The target is a PsbP C-terminal domain-containing protein from Cytophagales.

Target sequence: MNKHFIYLLIICVFWACAEPSTNTTNNTSQDTTSKKQQTPPQNTPHTLDQEKFSLQYPTGWKVTEGSTSGKLATLTTEQTSAQDQVREQVTITLQRSSTEAFTIDKLEKIIESQVSKEVKAIKVTDKEKQANYVEMEYTGNLNDRKMKWKKRAWIKGKEALVMTYQAEFESFDKYLKEVNSMMNSFKIK

Starting minibinder sequence: NDDFQFSPQMVQFLMERNFGDGYKKQVEEFLAEYEKENGVKLTEEQKQKLRERAEKMNKELEKL

All structures and effects described here come from computational models, and none has been measured in an experiment.

The variant F19L/G20D, in the loop after the binder's first helix, was predicted to improve binding. F19 had rested against target Q95, and G20 had formed a backbone hydrogen bond with target R96. In a shifted pose, L19 took over that bond and reached the target's hydrophobic F102 and I110, while D20 formed a salt bridge with R96. Either substitution could have been responsible, and both entered the baseline.

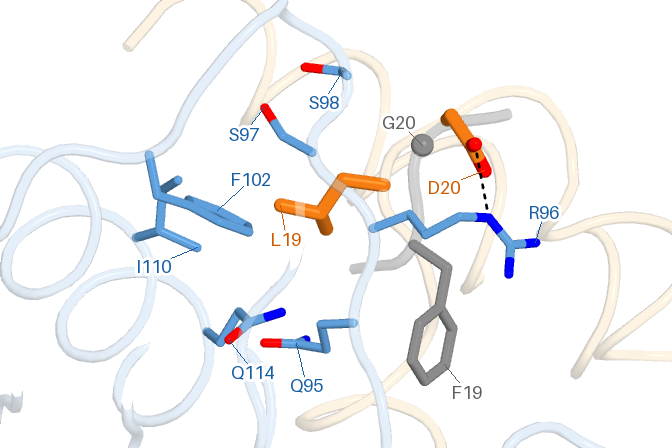
F19L/G20D near target Q95, R96, F102 and I110, with old side chains in gray, new ones in orange and target residues in blue. In every panel, a dashed line is a polar contact in that particular model; the text follows the consensus of the predictions, so the two can differ.

Q5D/F30Y was expected to hurt binding. In the first helix, D5 gave up a marginal contact with target K120 and N143, while Y30 in the second sat more firmly against target S69. Binder Q12 and R17 lost hydrogen bonds to the target's strands, which may have outweighed that gain. Neither substitution was kept.

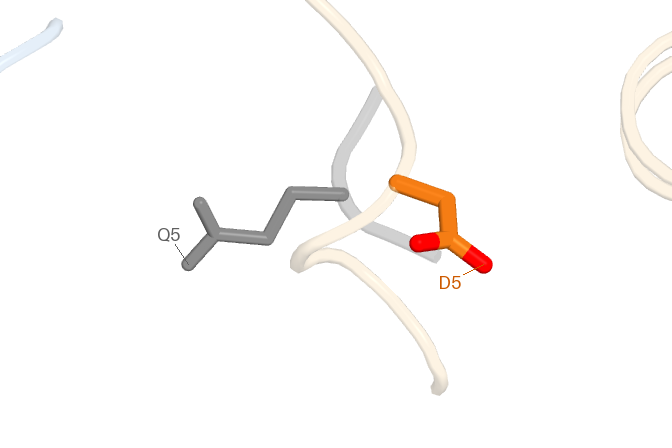
Q5D, with no target residue near enough to be drawn.

E37Y/L61Y was predicted to impair binding severely. E37 in the second helix had only grazed target K71, whereas L61 in the third had lain against target I110 and Q114. Tyrosine may be too bulky there, but the variant could not be placed reliably, so the cause remained open.

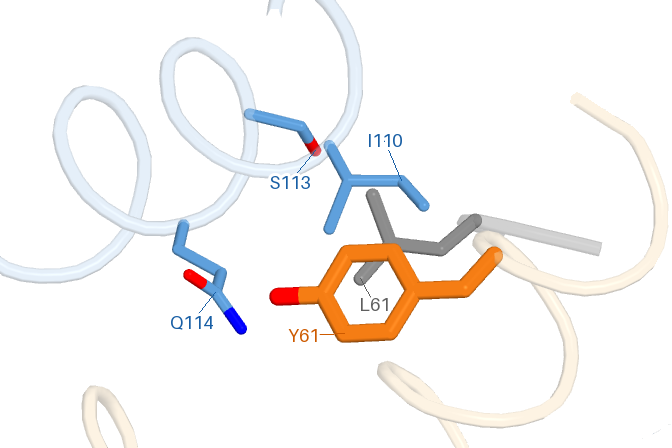
L61Y beside target I110, S113 and Q114.

For D20Y, the prediction was improved binding. The loop gave up its salt bridge with target R96, but the tyrosine lay against target S97, F102, K106 and I110 and hydrogen-bonded to K106. An aromatic ring with a polar tip plausibly suits this patch, covering nonpolar surface while still pairing with the lysine. Y20 joined L19 in the baseline.

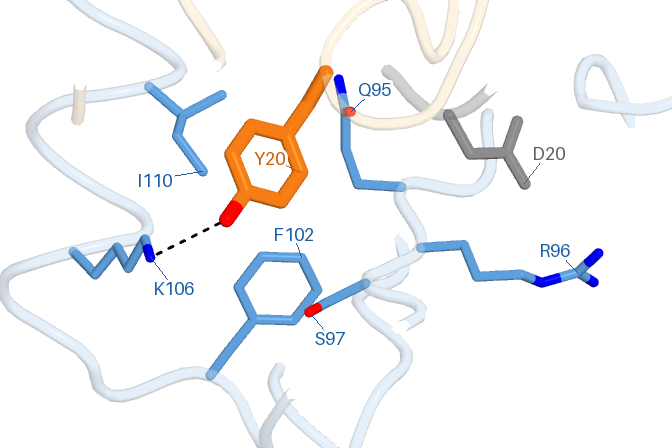
D20Y among target R96, S97, F102, K106 and I110.

M15Y/E33S was expected to hurt binding greatly. M15 in the first helix had nestled against target E118, V119 and W149, and E33 in the second had touched target T68. A rigid ring may fit less well than flexible methionine, but without a dependable model of the complex, neither substitution could be singled out.

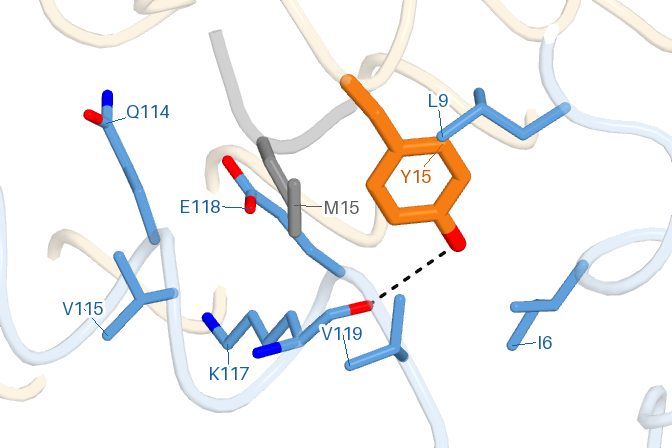
M15Y with target Q114, V115, E118 and V119.

A large predicted loss of binding followed from R17L. This loop arginine had hydrogen-bonded to target T68 and the backbone of S69, and had leaned on K71. Leucine retained only a backbone bond to target Q114, suggesting that the target's polar loop calls for a long side chain able to donate hydrogen bonds. The baseline kept R17.

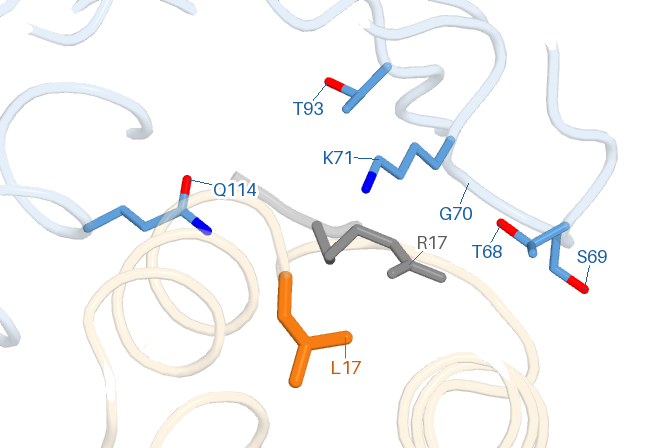
R17L near target T68, S69, K71 and Q114.

E29N, in the second helix, was predicted to impair binding sharply. Like the glutamate, the asparagine touched target T68, and it added a hydrogen bond to that residue's backbone. Binder E33 also gained hydrogen bonds nearby, so the contacts did not explain the result.

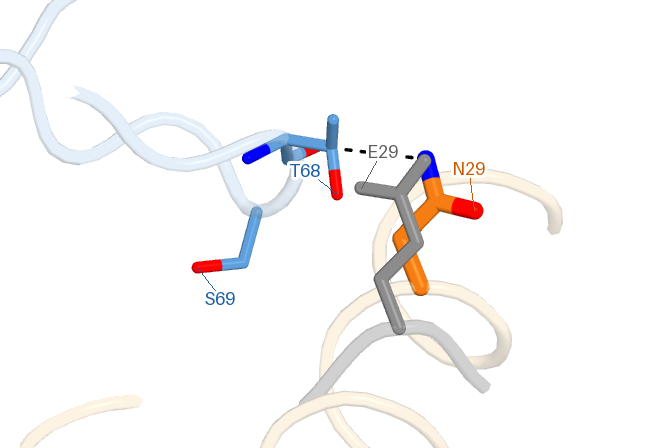
E29N beside target T68 and S69.

The variant E16N/R17M was expected to hurt binding considerably. At the end of the first helix, E16 had contacted target T93 and T164, whereas N16 bonded to target Q95 and K151 instead. M17 merely brushed target Q95 and Q114, with none of arginine's bonds to the target loop. That loss echoed R17L, although N16 may also have contributed.

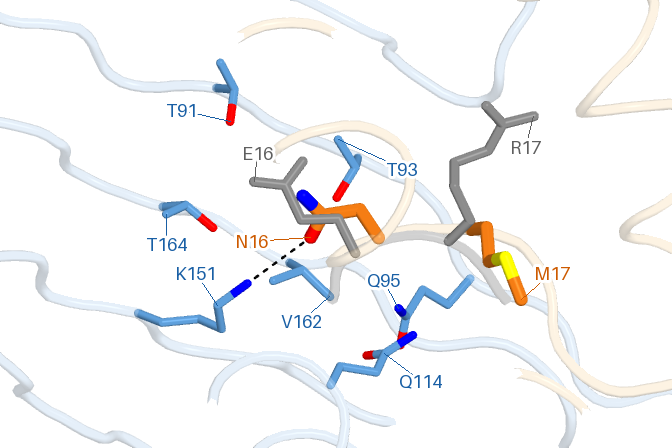
E16N/R17M among target T93, Q95, Q114, K151 and T164.

E29Y was predicted to impair binding heavily. The second helix still touched target T68 through the tyrosine, but binder L14, E16 and Y20 lost contacts elsewhere. Since asparagine had also fared poorly, the negative charge of E29 may matter, although no salt bridge with the target supported that idea.

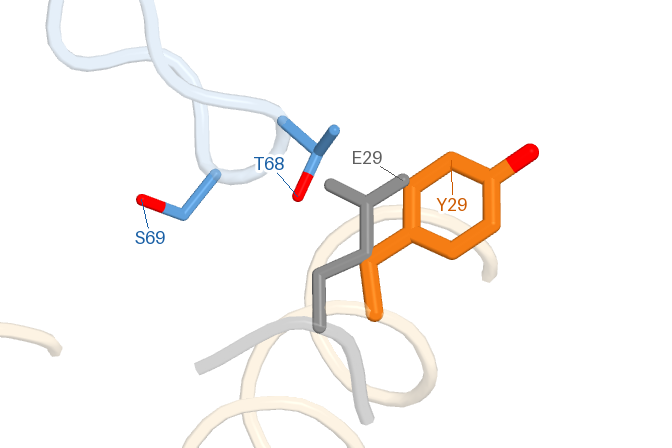
E29Y next to target T68 and S69.

With M15Q/R17L, binding was expected to suffer greatly. Q15 exchanged methionine's largely nonpolar contacts for hydrogen bonds to target Q114 and Y138, and L17 again lacked the bonds to target T68 and S69. R17L alone had already been very costly, so the effect of glutamine could not be judged separately.

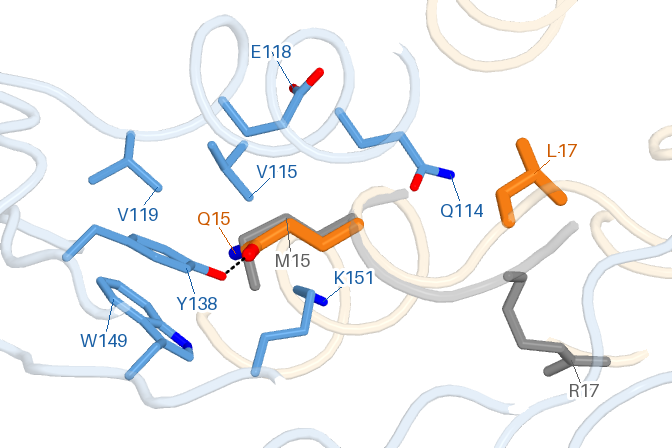
M15Q/R17L with target Q114, V119, Y138 and W149.

P8E, in the first helix, was predicted to improve binding. Proline had touched target N143, while glutamate lay along target L142 and formed a salt bridge with R145. Binder Q12 also switched its hydrogen bond from target Q89 to Q166. Pairing an acid with the arginine was the likeliest benefit, and removing proline may have steadied the helix. E8 was carried into the baseline.

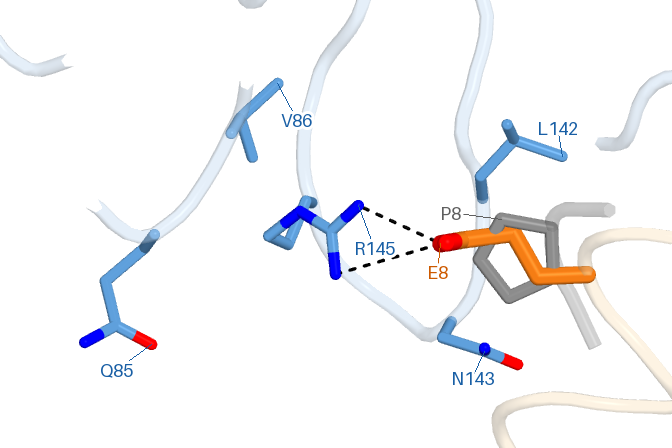
P8E near target L142, N143 and R145.

Q9F/E37G was expected to hurt binding badly. Neither Q9 in the first helix nor E37 in the second had held a lasting contact with the target, and the variant's position on the target was uncertain. An exposed phenylalanine or a helix-weakening glycine might have disturbed the binder itself, but the contacts offered no explanation.

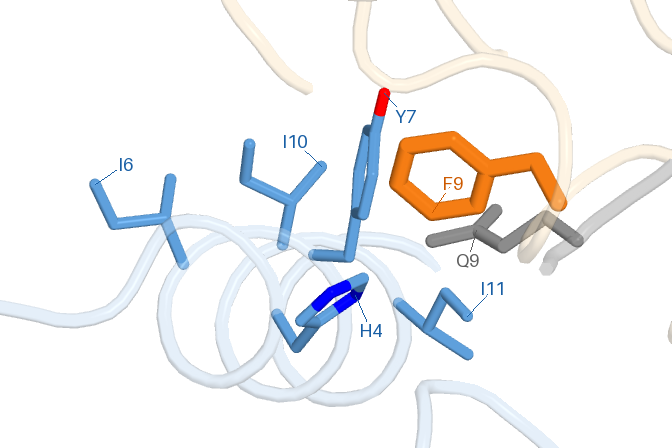
Q9F with target H4, I6, Y7, I10 and I11.

For E16Y, a severe impairment of binding was predicted. In this baseline, the first helix had used E16 to hydrogen-bond to target T91, bond through its backbone to T93 and touch T164. No trustworthy arrangement emerged for the tyrosine variant, but a bulky ring may be a poor match for these threonines on the target's strands.

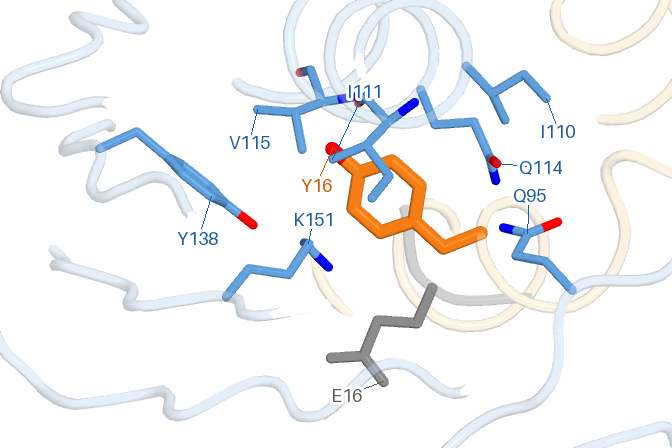
E16Y laid onto the baseline pose, with target Q95, Q114, Y138 and K151.

E37S was expected to hurt binding substantially. The glutamate had lacked a steady partner, whereas serine met W15 near the target's N-terminus in an altered pose, and binder Q12, L14 and Y20 lost contacts. Glutamate favors helices more than serine, glycine or tyrosine does, so it may support the second helix, though only the serine was tried alone.

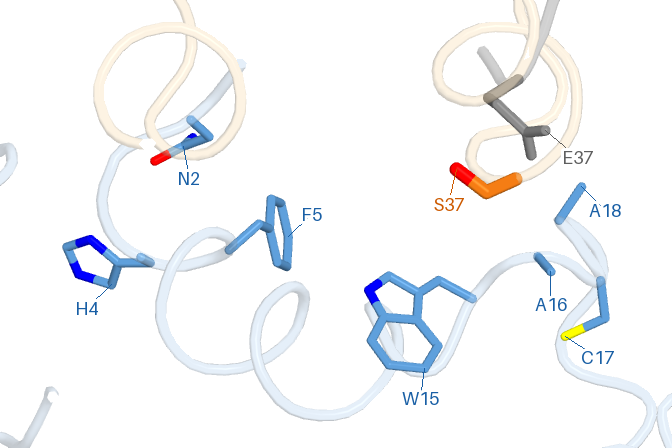
E37S near target F5, W15, A16 and C17.

Y20G was predicted to impair binding by a wide margin. Glycine made no persistent contact, giving up everything the loop tyrosine had done at target S97, F102, K106 and I110. This supported the idea that the ring anchors the loop.

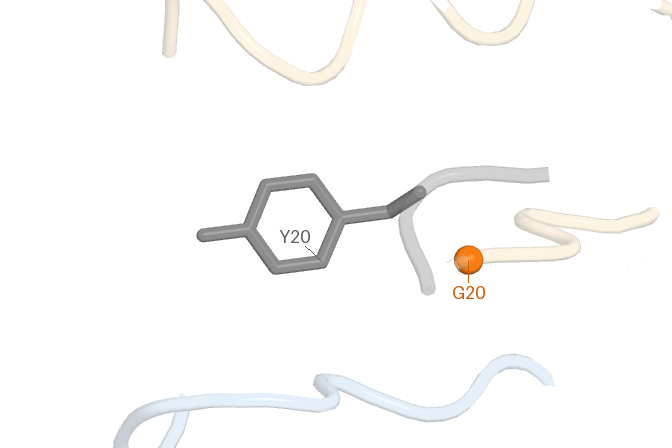
Y20G, with no target residue within drawing range.

N18Q was expected to hurt binding markedly. Asparagine in this loop had touched target Q95 and R96 and hydrogen-bonded to the R96 backbone, but glutamine kept only the Q95 contact. Binder Y20 also lost its hold on target S97, F102 and K106, suggesting that even one extra methylene group can unsettle the loop.

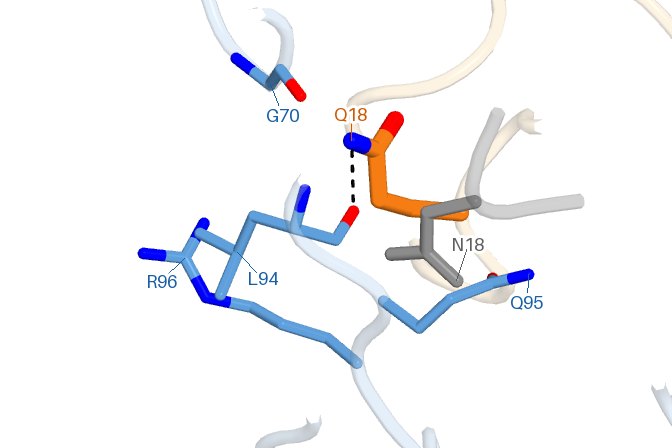
N18Q beside target L94, Q95 and R96.

Q9N/Y20T was predicted to impair binding strongly. In the first helix, N9 just grazed target Q89, where Q9 had had no stable partner. The pose moved, and T20 made only glancing contact with target R96, leaving the tyrosine's patch behind. Given Y20G, losing the ring was the likelier cause, though the two substitutions were not separated.

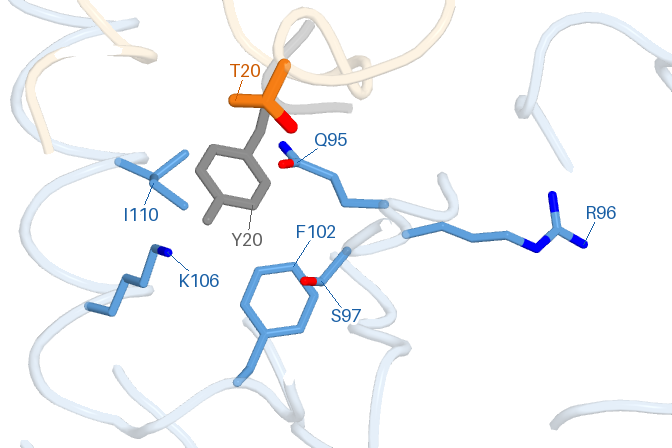
Y20T near target R96, F102, K106 and I110.

The best design overall was the baseline established by P8E, which differed from the start by P8E/F19L/G20Y. It had a confidently modelled interface and was predicted to bind far better than the starting minibinder.

Final sequence: NDDFQFSEQMVQFLMERNLYDGYKKQVEEFLAEYEKENGVKLTEEQKQKLRERAEKMNKELEKL

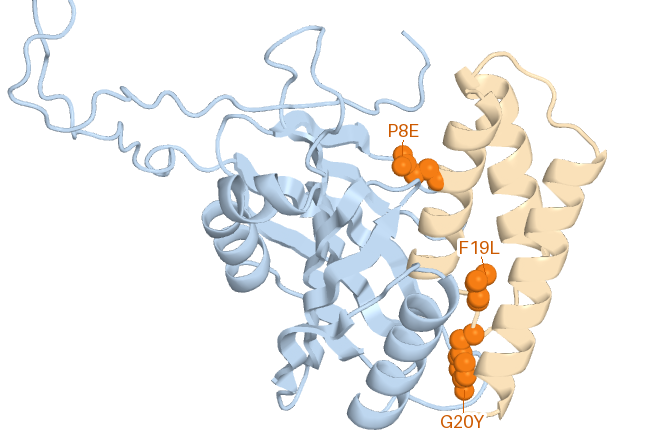
The final complex, with the target in pale blue, the binder in pale orange and side chains that differ from the start as orange spheres.

Against this target, the predictions favored a binder loop with tyrosine at position 20 covering target F102 and I110, arginine at 17 beside the target's T68–K71 loop, and a short amide at 18 reaching the backbone of target R96. In the first helix, they favored glutamate at 8 opposite target R145 and glutamate at 16 against target T91 and T164. Binder M15 and L61 supplied nonpolar contacts near target W149 and I110, respectively, while binder R53 and E60 paired with target E118 and K117. None of these was changed alone, and the same was true of L19, so their individual importance remained uncertain.

The predictions argued against small residues at binder position 20, nonpolar replacements at 17, a longer amide at 18 and tyrosine at 16. They also favored keeping the second helix's E29 and E37, whose replacement was costly despite their modest or absent contacts with the target.